Designing a minibinder against the putative DNA-binding transcriptional regulator YafY

Target sequence: MNRIDRLYALVEELRAAGPRGRTARQLAGHFEVSVRTVERDLSALGQAGVPLTTKQGRTGGYMLDRSMSLPPLNFTPREAAAVAVALSRSNHVLFTRDARSALQKIMSAMPERALEEARTAAAKVRLLVQPVPDPDTEIAETIWRAVHDNHVLRIGYLDVGGIQTEREIEPQHIVVGPNGSYLTAWCHLRQDDRVFRMDRISRAERVPSLPRPPRATRELKVDGHDTKLPESALRPEDLLPNTDIGVSRTPGTVSAARRSGG

Starting binder sequence: SLILEIPIAQLGISPDHAQDFVDRHRASLRDRLADHIPGATVDAELLPDGTLRITADVDQQGMDMHRIYLALFRNRFRDELAQ

The two are predicted to dock like this:
């Protein structure tokens, strides 16, 4: 069995073992390789993003995190190209680090011939993109973490006239639109919900305090017809998102068959 | 000026509350944009066919912010009705 086939079989064996898991010795015996070979393979799987958990203590062992585990996925060159094009549509993708990581994982799973075919297919697509101001990458990462972790932020914010104000906010939603990225938050200065243009946030720092419980979060459905243009425009509105693509309550659970918390 | 039009039924607001919704949203618009576009000229009206029309002297990003504020206001309005 070559190494690639063994890596897939390791994942399937751990999936079948469930919460009991397997030791490296058990896996080495099963695949008829050394324990060192299994440990190297498991390290490589972990580096590739397979959600492995190790048991502490006398027995040790490895198991899949079943809540985070995905089966092996195959992507056609056309599917990989479509994902790459979709991720490239915005000049200010807030999730650039995570999006790039996801694409790198897809590309790493493809044989070189299939990857070259995907690149060729993607290269046939040209994006007519209007430049928009991007948020600073470090500021965007700080905001993203604060939304995820329910941290209070202190931000500097510039209005259209260039006047800077400072405020503490409780971030709620990130809204990615065709003309920019926006942050909804409870604003302590205004004692109200506010919308901030993310490219106007000049500074963002976590306030050193315990994370606060999120305010009661409702689904944010951003609805509306596109603005009417003076000229007769084509109606490609079905091709443009007008919903909260980058903003949703993400339950992080399988919606089907939810037992008690659903 | 840019124009946003959306049927008020699409927002999940009953016809019985439509004019009140539009009136209160109009009243809040200037204050909600003050952090970004001080003094922006904005209007909101309910058309006879039940369409909400927002007209704003803003750029495309300002209109994006209006769409988001409309969503936030809708949620607050419905919460206040449930009280």
């Amino acid at each position: 069995m070559n190494r690639i086939d063994r890596l897939y079989a390791l994942v399937e064996e751990l999936r079948a073992a469930g919460p009991r898991g397997r030791t490296a010795r058990q896996l080495a015996g099963h695949f008829e390789v050394s324990v060192r070979t299994v440990e190297r393979d498991l390290s490589a799987l972990g580096q590739a993003g397979v959600p492995l958990t190790t048991k502490q203590g006398r027995t040790g062992g490895y198991m899949l995190d079943r809540s985070m585990s995905l089966p092996p996925l195959n992507f056609t060159p056309r599917e990989a190209a479509a994902v790459a094009v979709a991720l490239s549509r915005s000049n200010h993708v807030l999730f650039t680090r995570d999006a790039r990581s996801a694409l790198q994982k897809i590309m790493s799973a493809m044989p070189e011939r299939a990857l070259e075919e995907a690149r060729t297919a993607a290269a046939k697509v040209r994006l007519l993109v209007q430049p928009v101001p991007d948020p600073d990458t470090e500021i965007a990462e700080t905001i993203w973490r604060a939304v995820h972790d329910n941290h209070v932020l202190r931000i500097g914010y510039l209005d259209v006239g260039g006047i800077q104000t400072e405020r503490e906010i409780e971030p709620q939603h990130i809204v990615v639109g065709p003309n920019g990225s926006y942050l909804t938050a409870w604003c302590h200065l205004r004692q109200d919900d506010r919308v901030f243009r993310m490219d106007r946030i000049s500074r963002a720092e976590r306030v050193p305090s315990l994370p606060r419980p999120p305010r009661a979060t409702r689904e944010l459905k951003v609805d509306g017809h596109d603005t009417k243009l003076p000229e007769s425009a084509l109606r490609p509105e079905d091709l443009l998102p007008n919903t909260d693509i980058g903003v949703s309550r993400t339950p992080g659970t399988v919606s089907a068959a939810r037992r008690s918390g659903g | 000026s840019l124009i946003l039009e959306i049927p008020i039924a699409q927002l999940g607001i009953s016809p019985d509350h439509a004019q009140d919704f539009v009136d209160r949203h109009r009243a809040s618009l200037r204050d909600r944009l003050a952090d970004h576009i001080p003094g922006a000229t904005v209007d909101a009206e309910l058309l006879p066919d039940g369409t909400l029309r927002i007209t704003a002297d803003v750029d495309q990003q300002g209109m994006d912010m209006h769409r988001i504020y409309l969503a936030l206001f809708r949620n607050r309005f419905r919460d206040e009705l449930a009280q």

All complexes described here are computer models, and the binding outcomes are predicted from them, not measured.

1. Problem: The starting binder is the first incumbent, or best design so far. What does Q61E do to it? Solution: The change is predicted to be harmful. Binder Gln61 hydrogen-bonds to target Arg197 and the Asn179 backbone. Glutamate forms a salt bridge with Arg197 but loses Asn179, and the binder shifts. Glutamine's ability to donate as well as accept hydrogen bonds probably matters here.

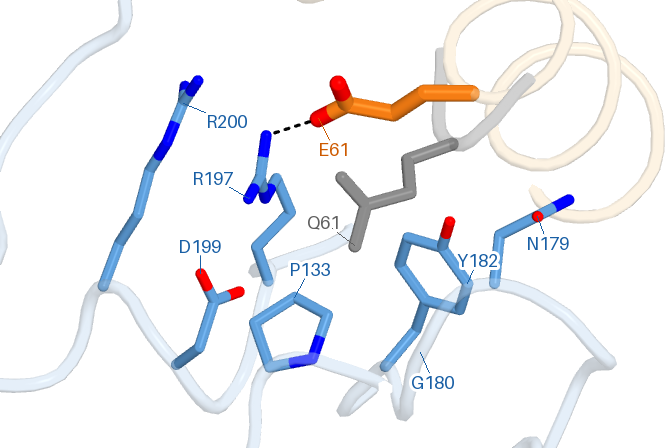
Q61E near target Asn179, Tyr182 and Arg197, with the old side chain gray, the new one orange and target residues blue. Throughout, dashed lines are the polar contacts of just the one model drawn; only those that persist from model to model count as bonds in the text.

2. Problem: How does E5D+D64A+I68K fare? Solution: The combination is predicted to be strongly deleterious, and no reliable complex emerges. In the binder's second helix, Asp64 hydrogen-bonds to target Asn179 and Tyr182, while Ile68 rests on Val175, Tyr182 and Val195. Binder Glu5 has no stable contact. Removing hydrogen bonds and burying a charge could both hurt, but this step cannot separate the changes.

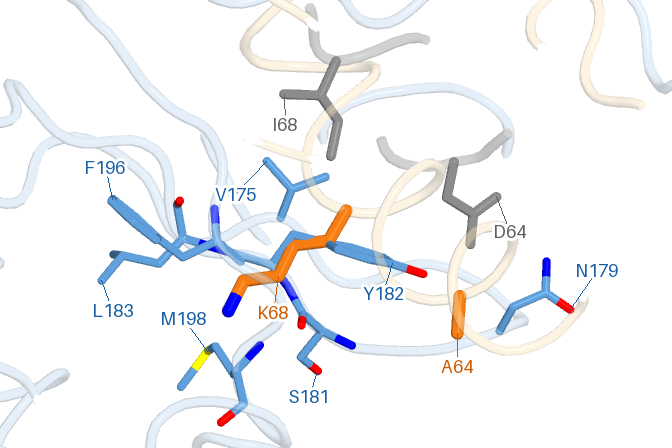
D64A+I68K, overlaid on the earlier pose, near target Val175, Asn179 and Tyr182.

3. Problem: What follows from A71L, in the same helix? Solution: It is predicted to diminish binding sharply. Binder Ala71 fits against target Leu220 and Val222, whereas the leucine variant cannot be placed with confidence. The site probably lacks room for the larger side chain.

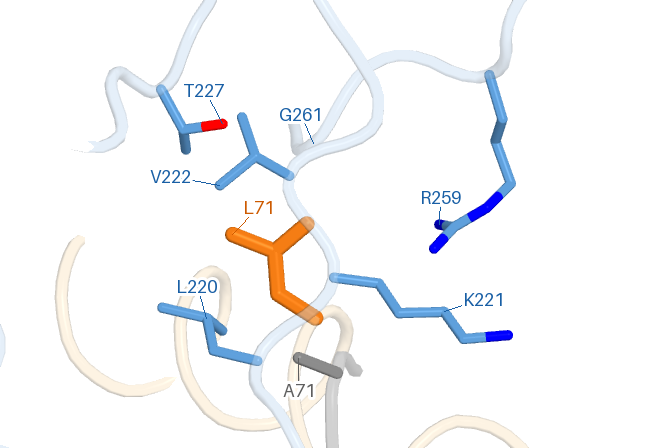
A71L beside target Leu220, Lys221 and Val222.

4. Problem: What is the effect of L4Y, in the binder's first strand? Solution: A harmful effect is predicted. Binder Leu4 has no lasting target contact, and tyrosine reaches target Leu229 and Leu234. However, the pose shifts, separating binder Ile6 from target Asp223 and binder Asp31 from target Arg190. The new packing apparently does not repay the rearrangement.

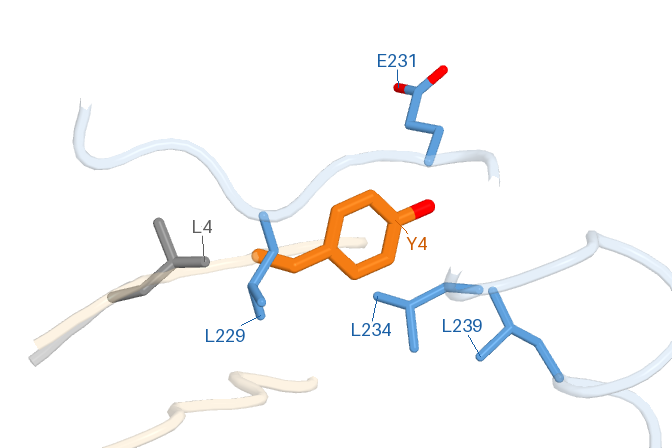
L4Y near target Leu229 and Leu234, with the old binder overlaid on the new pose.

5. Problem: How does H66F, in the second helix, compare with the incumbent? Solution: It is predicted to be beneficial and is carried forward. Neither side chain touches the target consistently, so direct contacts do not explain the gain. The pose shifts, bringing binder His36 against target Arg194 and Val195, while binder Asp31 loses a salt bridge and an unfavorable approach to target Asp192. Phenylalanine may act through the binder's own packing.

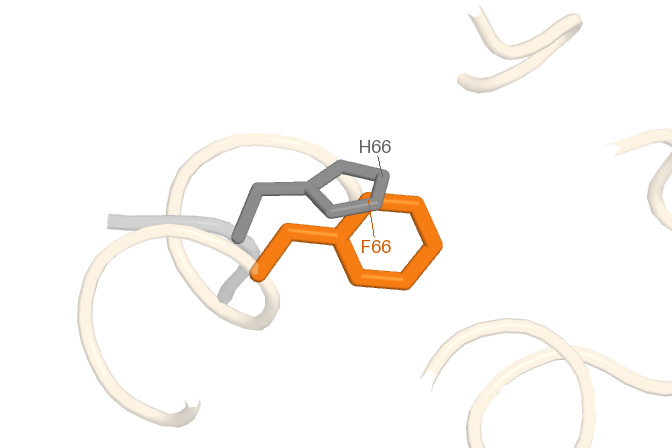
H66F, with no target residue close enough to be drawn.

6. Problem: What happens with I68S? Solution: The prediction is a severely harmful effect, with no dependable pose. In the incumbent, binder Ile68 sits among target Val175, Tyr182, Val195 and Val222. Small, polar serine would probably leave this hydrophobic pocket unfilled.

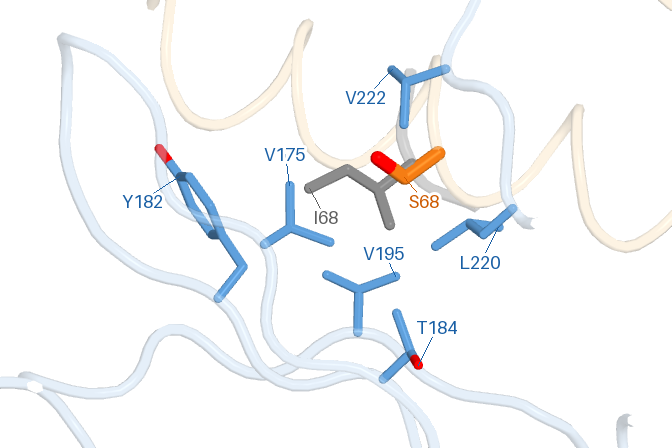
I68S, overlaid on the earlier pose, among target Val175, Tyr182, Val195 and Val222.

7. Problem: What does R78L do, late in the second helix? Solution: This change is predicted to diminish binding. Both side chains lie against target Arg218, so the local contacts offer little explanation. The binder shifts, and its His36 and Ile37 lose packing with target Arg194 and Val160, respectively. Removing a positive charge beside another does not guarantee a gain.

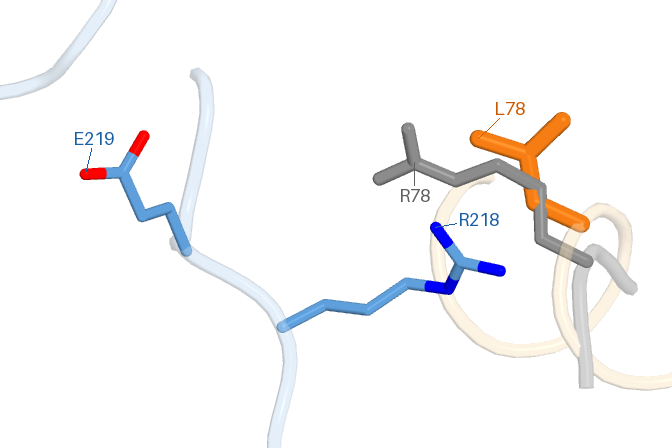
R78L next to target Arg218 and Glu219.

8. Problem: How does R67K affect the incumbent? Solution: It is predicted to be highly deleterious. Binder Arg67 lies along target Val222, Gly224 and His225 and hydrogen-bonds to the Asp223 backbone. Lysine only grazes this loop. Since the charge is unchanged, arginine's reach and broad, hydrogen-bonding guanidinium group are the likely difference.

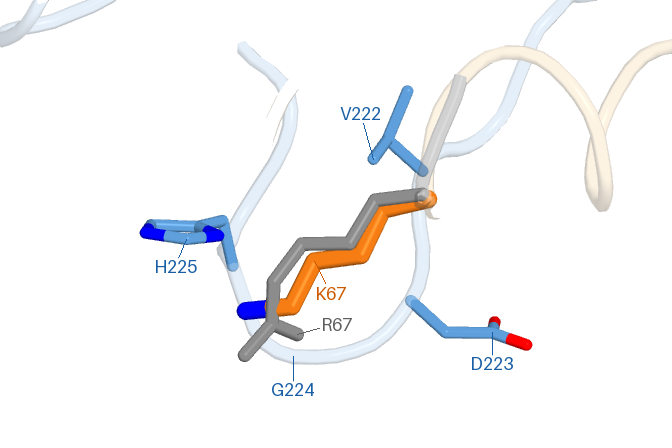
R67K beside the target loop from Val222 to His225.

9. Problem: What comes of H36E, in the binder's first helix? Solution: It is predicted to boost binding and joins H66F in the incumbent. Binder His36 touches target Arg194 and Val195 and hydrogen-bonds to the latter's backbone. Glutamate instead hydrogen-bonds to target Tyr157 and forms salt bridges with Arg194 and Arg200. A negative charge appears well matched to this basic patch.

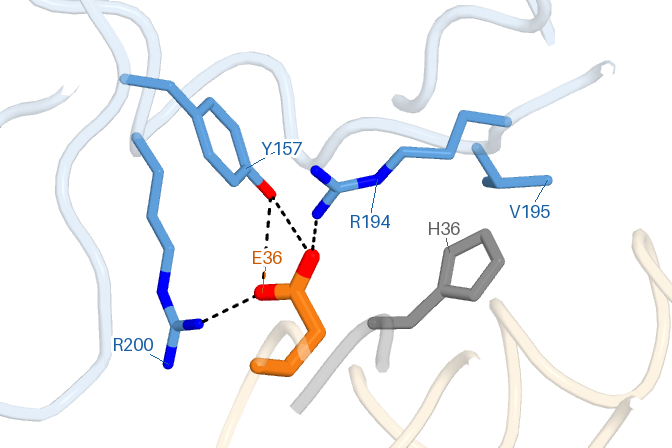
H36E among target Tyr157, Arg194, Val195 and Arg200.

10. Problem: What is the result of Q10R+Q60S+N75V? Solution: Together they are predicted to be harmful. Binder loop residue 10 trades hydrogen bonds with target Asp223 and Asp226 for one with His225, and binder Ser60 adds one to target Asn179. Binder Val75 loses asparagine's packing on target Arg218 and its hydrogen bond to the Glu219 backbone. The losses may outweigh the gains, though no single change can be blamed.

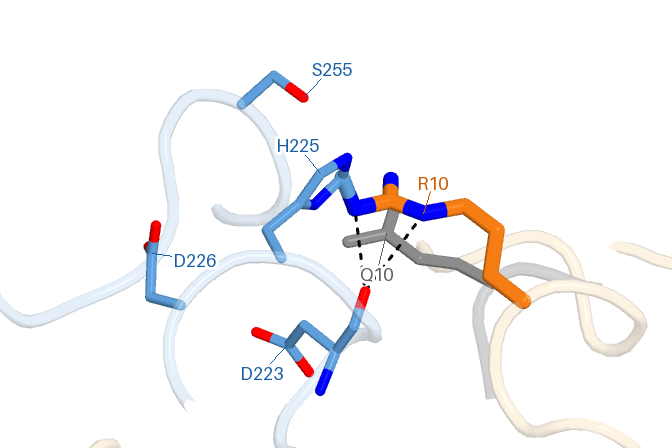
Q10R near target Asp223, His225 and Asp226.

11. Problem: How does I68W fare? Solution: A strongly deleterious effect is predicted, with no convincing complex. Tryptophan is hydrophobic but probably too bulky for the space binder Ile68 fills among target Val175, Tyr182, Val195 and Val222. Taken with the serine result, this suggests the pocket selects for size as well as hydrophobicity.

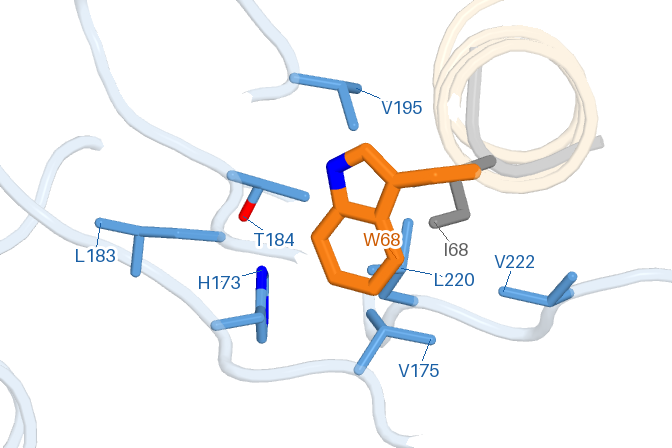
I68W, overlaid on the earlier pose, among target Val175, Thr184, Val195 and Val222.

12. Problem: What does L4F+H17D+I37N do? Solution: The set is predicted to be helpful, and all three changes enter the incumbent. Binder Phe4 meets target Gly252 and Val254, a contact leucine lacks and a different site from the one tyrosine finds in step 4. Binder residue 17 stays clear of the target, and Asn37 keeps little of isoleucine's contact with target Val160. The aromatic packing is a plausible contributor, but it is not tested alone.

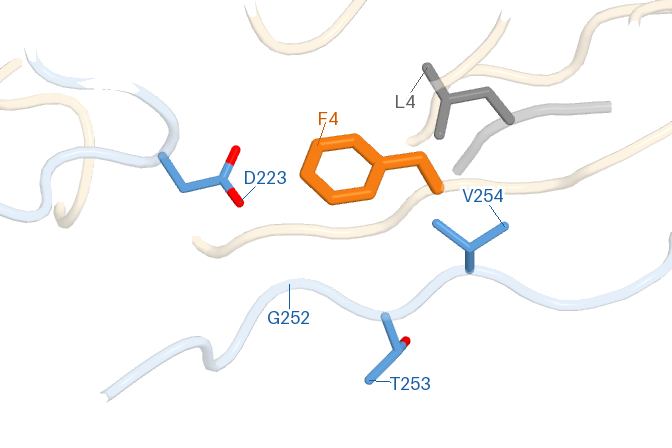
L4F near target Gly252, Thr253 and Val254.

13. Problem: What is the effect of E36K? Solution: Binding is predicted to diminish greatly, and the model settles on no trustworthy pose. Binder Glu36 engages target Tyr157, Arg194 and Arg200. Lysine cannot keep those salt bridges and would probably be repelled by the arginines, in line with step 9.

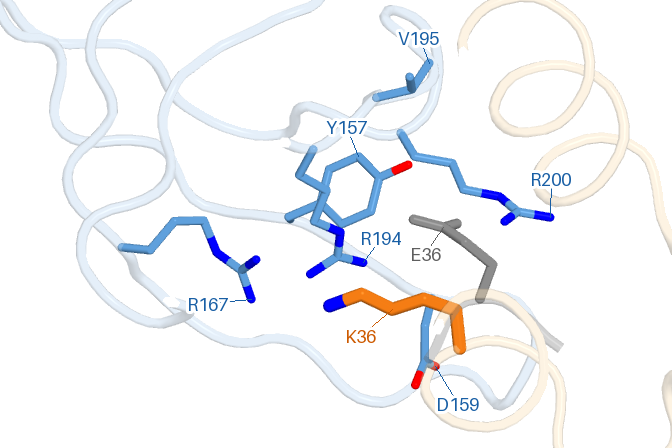
E36K, overlaid on the earlier pose, near target Tyr157, Arg194 and Arg200.

14. Problem: What does E5D do on its own? Solution: It is predicted to be deleterious, so the incumbent stands. Binder Glu5 now pairs backbone to backbone with target Thr253. Aspartate loses that bond, and binder Ser1 and Ile3 lose theirs with target Ala257 and Ser255. Aspartate's low strand propensity may unzip the pairing.

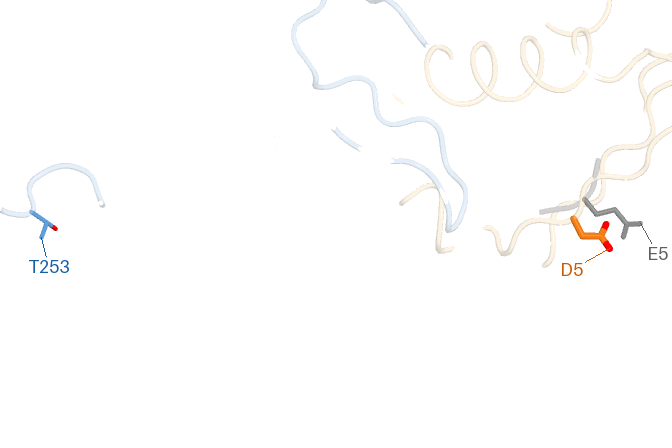
E5D beside target Thr253.

The best design overall carries L4F+H17D+H36E+I37N+H66F and is predicted to bind far better than the start.

Final binder sequence: SLIFEIPIAQLGISPDDAQDFVDRHRASLRDRLADENPGATVDAELLPDGTLRITADVDQQGMDMFRIYLALFRNRFRDELAQ

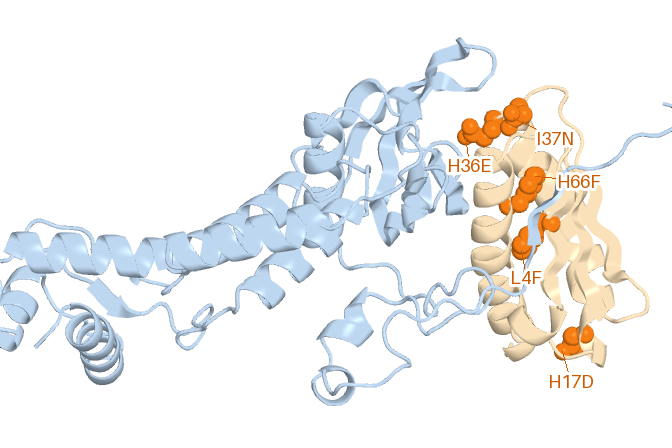
The final complex, with the target pale blue, the binder pale orange and the side chains that differ from the start as orange spheres.

The predictions favor a binder whose second helix fits the target's hydrophobic surface closely: a medium-sized nonpolar Ile68 against target Val175, Tyr182 and Val195, and a small Ala71 against target Leu220. Around these, they favor binder Gln61 at target Asn179 and Arg197, and Arg67 at the target's Asp223 loop. Binder Asp64 and Asn75 supply further hydrogen bonds, though neither is tested alone.

The models also favor an acidic binder residue 36 facing target Arg194 and Arg200, and an opening strand that pairs with target Thr253 to Ala257, with Phe4 alongside. Binder Phe66 and Arg78 are preferred for less clear reasons. The predictions argue against a polar or oversized binder residue 68, bulk at 71, lysine at 36 or 67, glutamate at 61, tyrosine at 4 and aspartate at 5.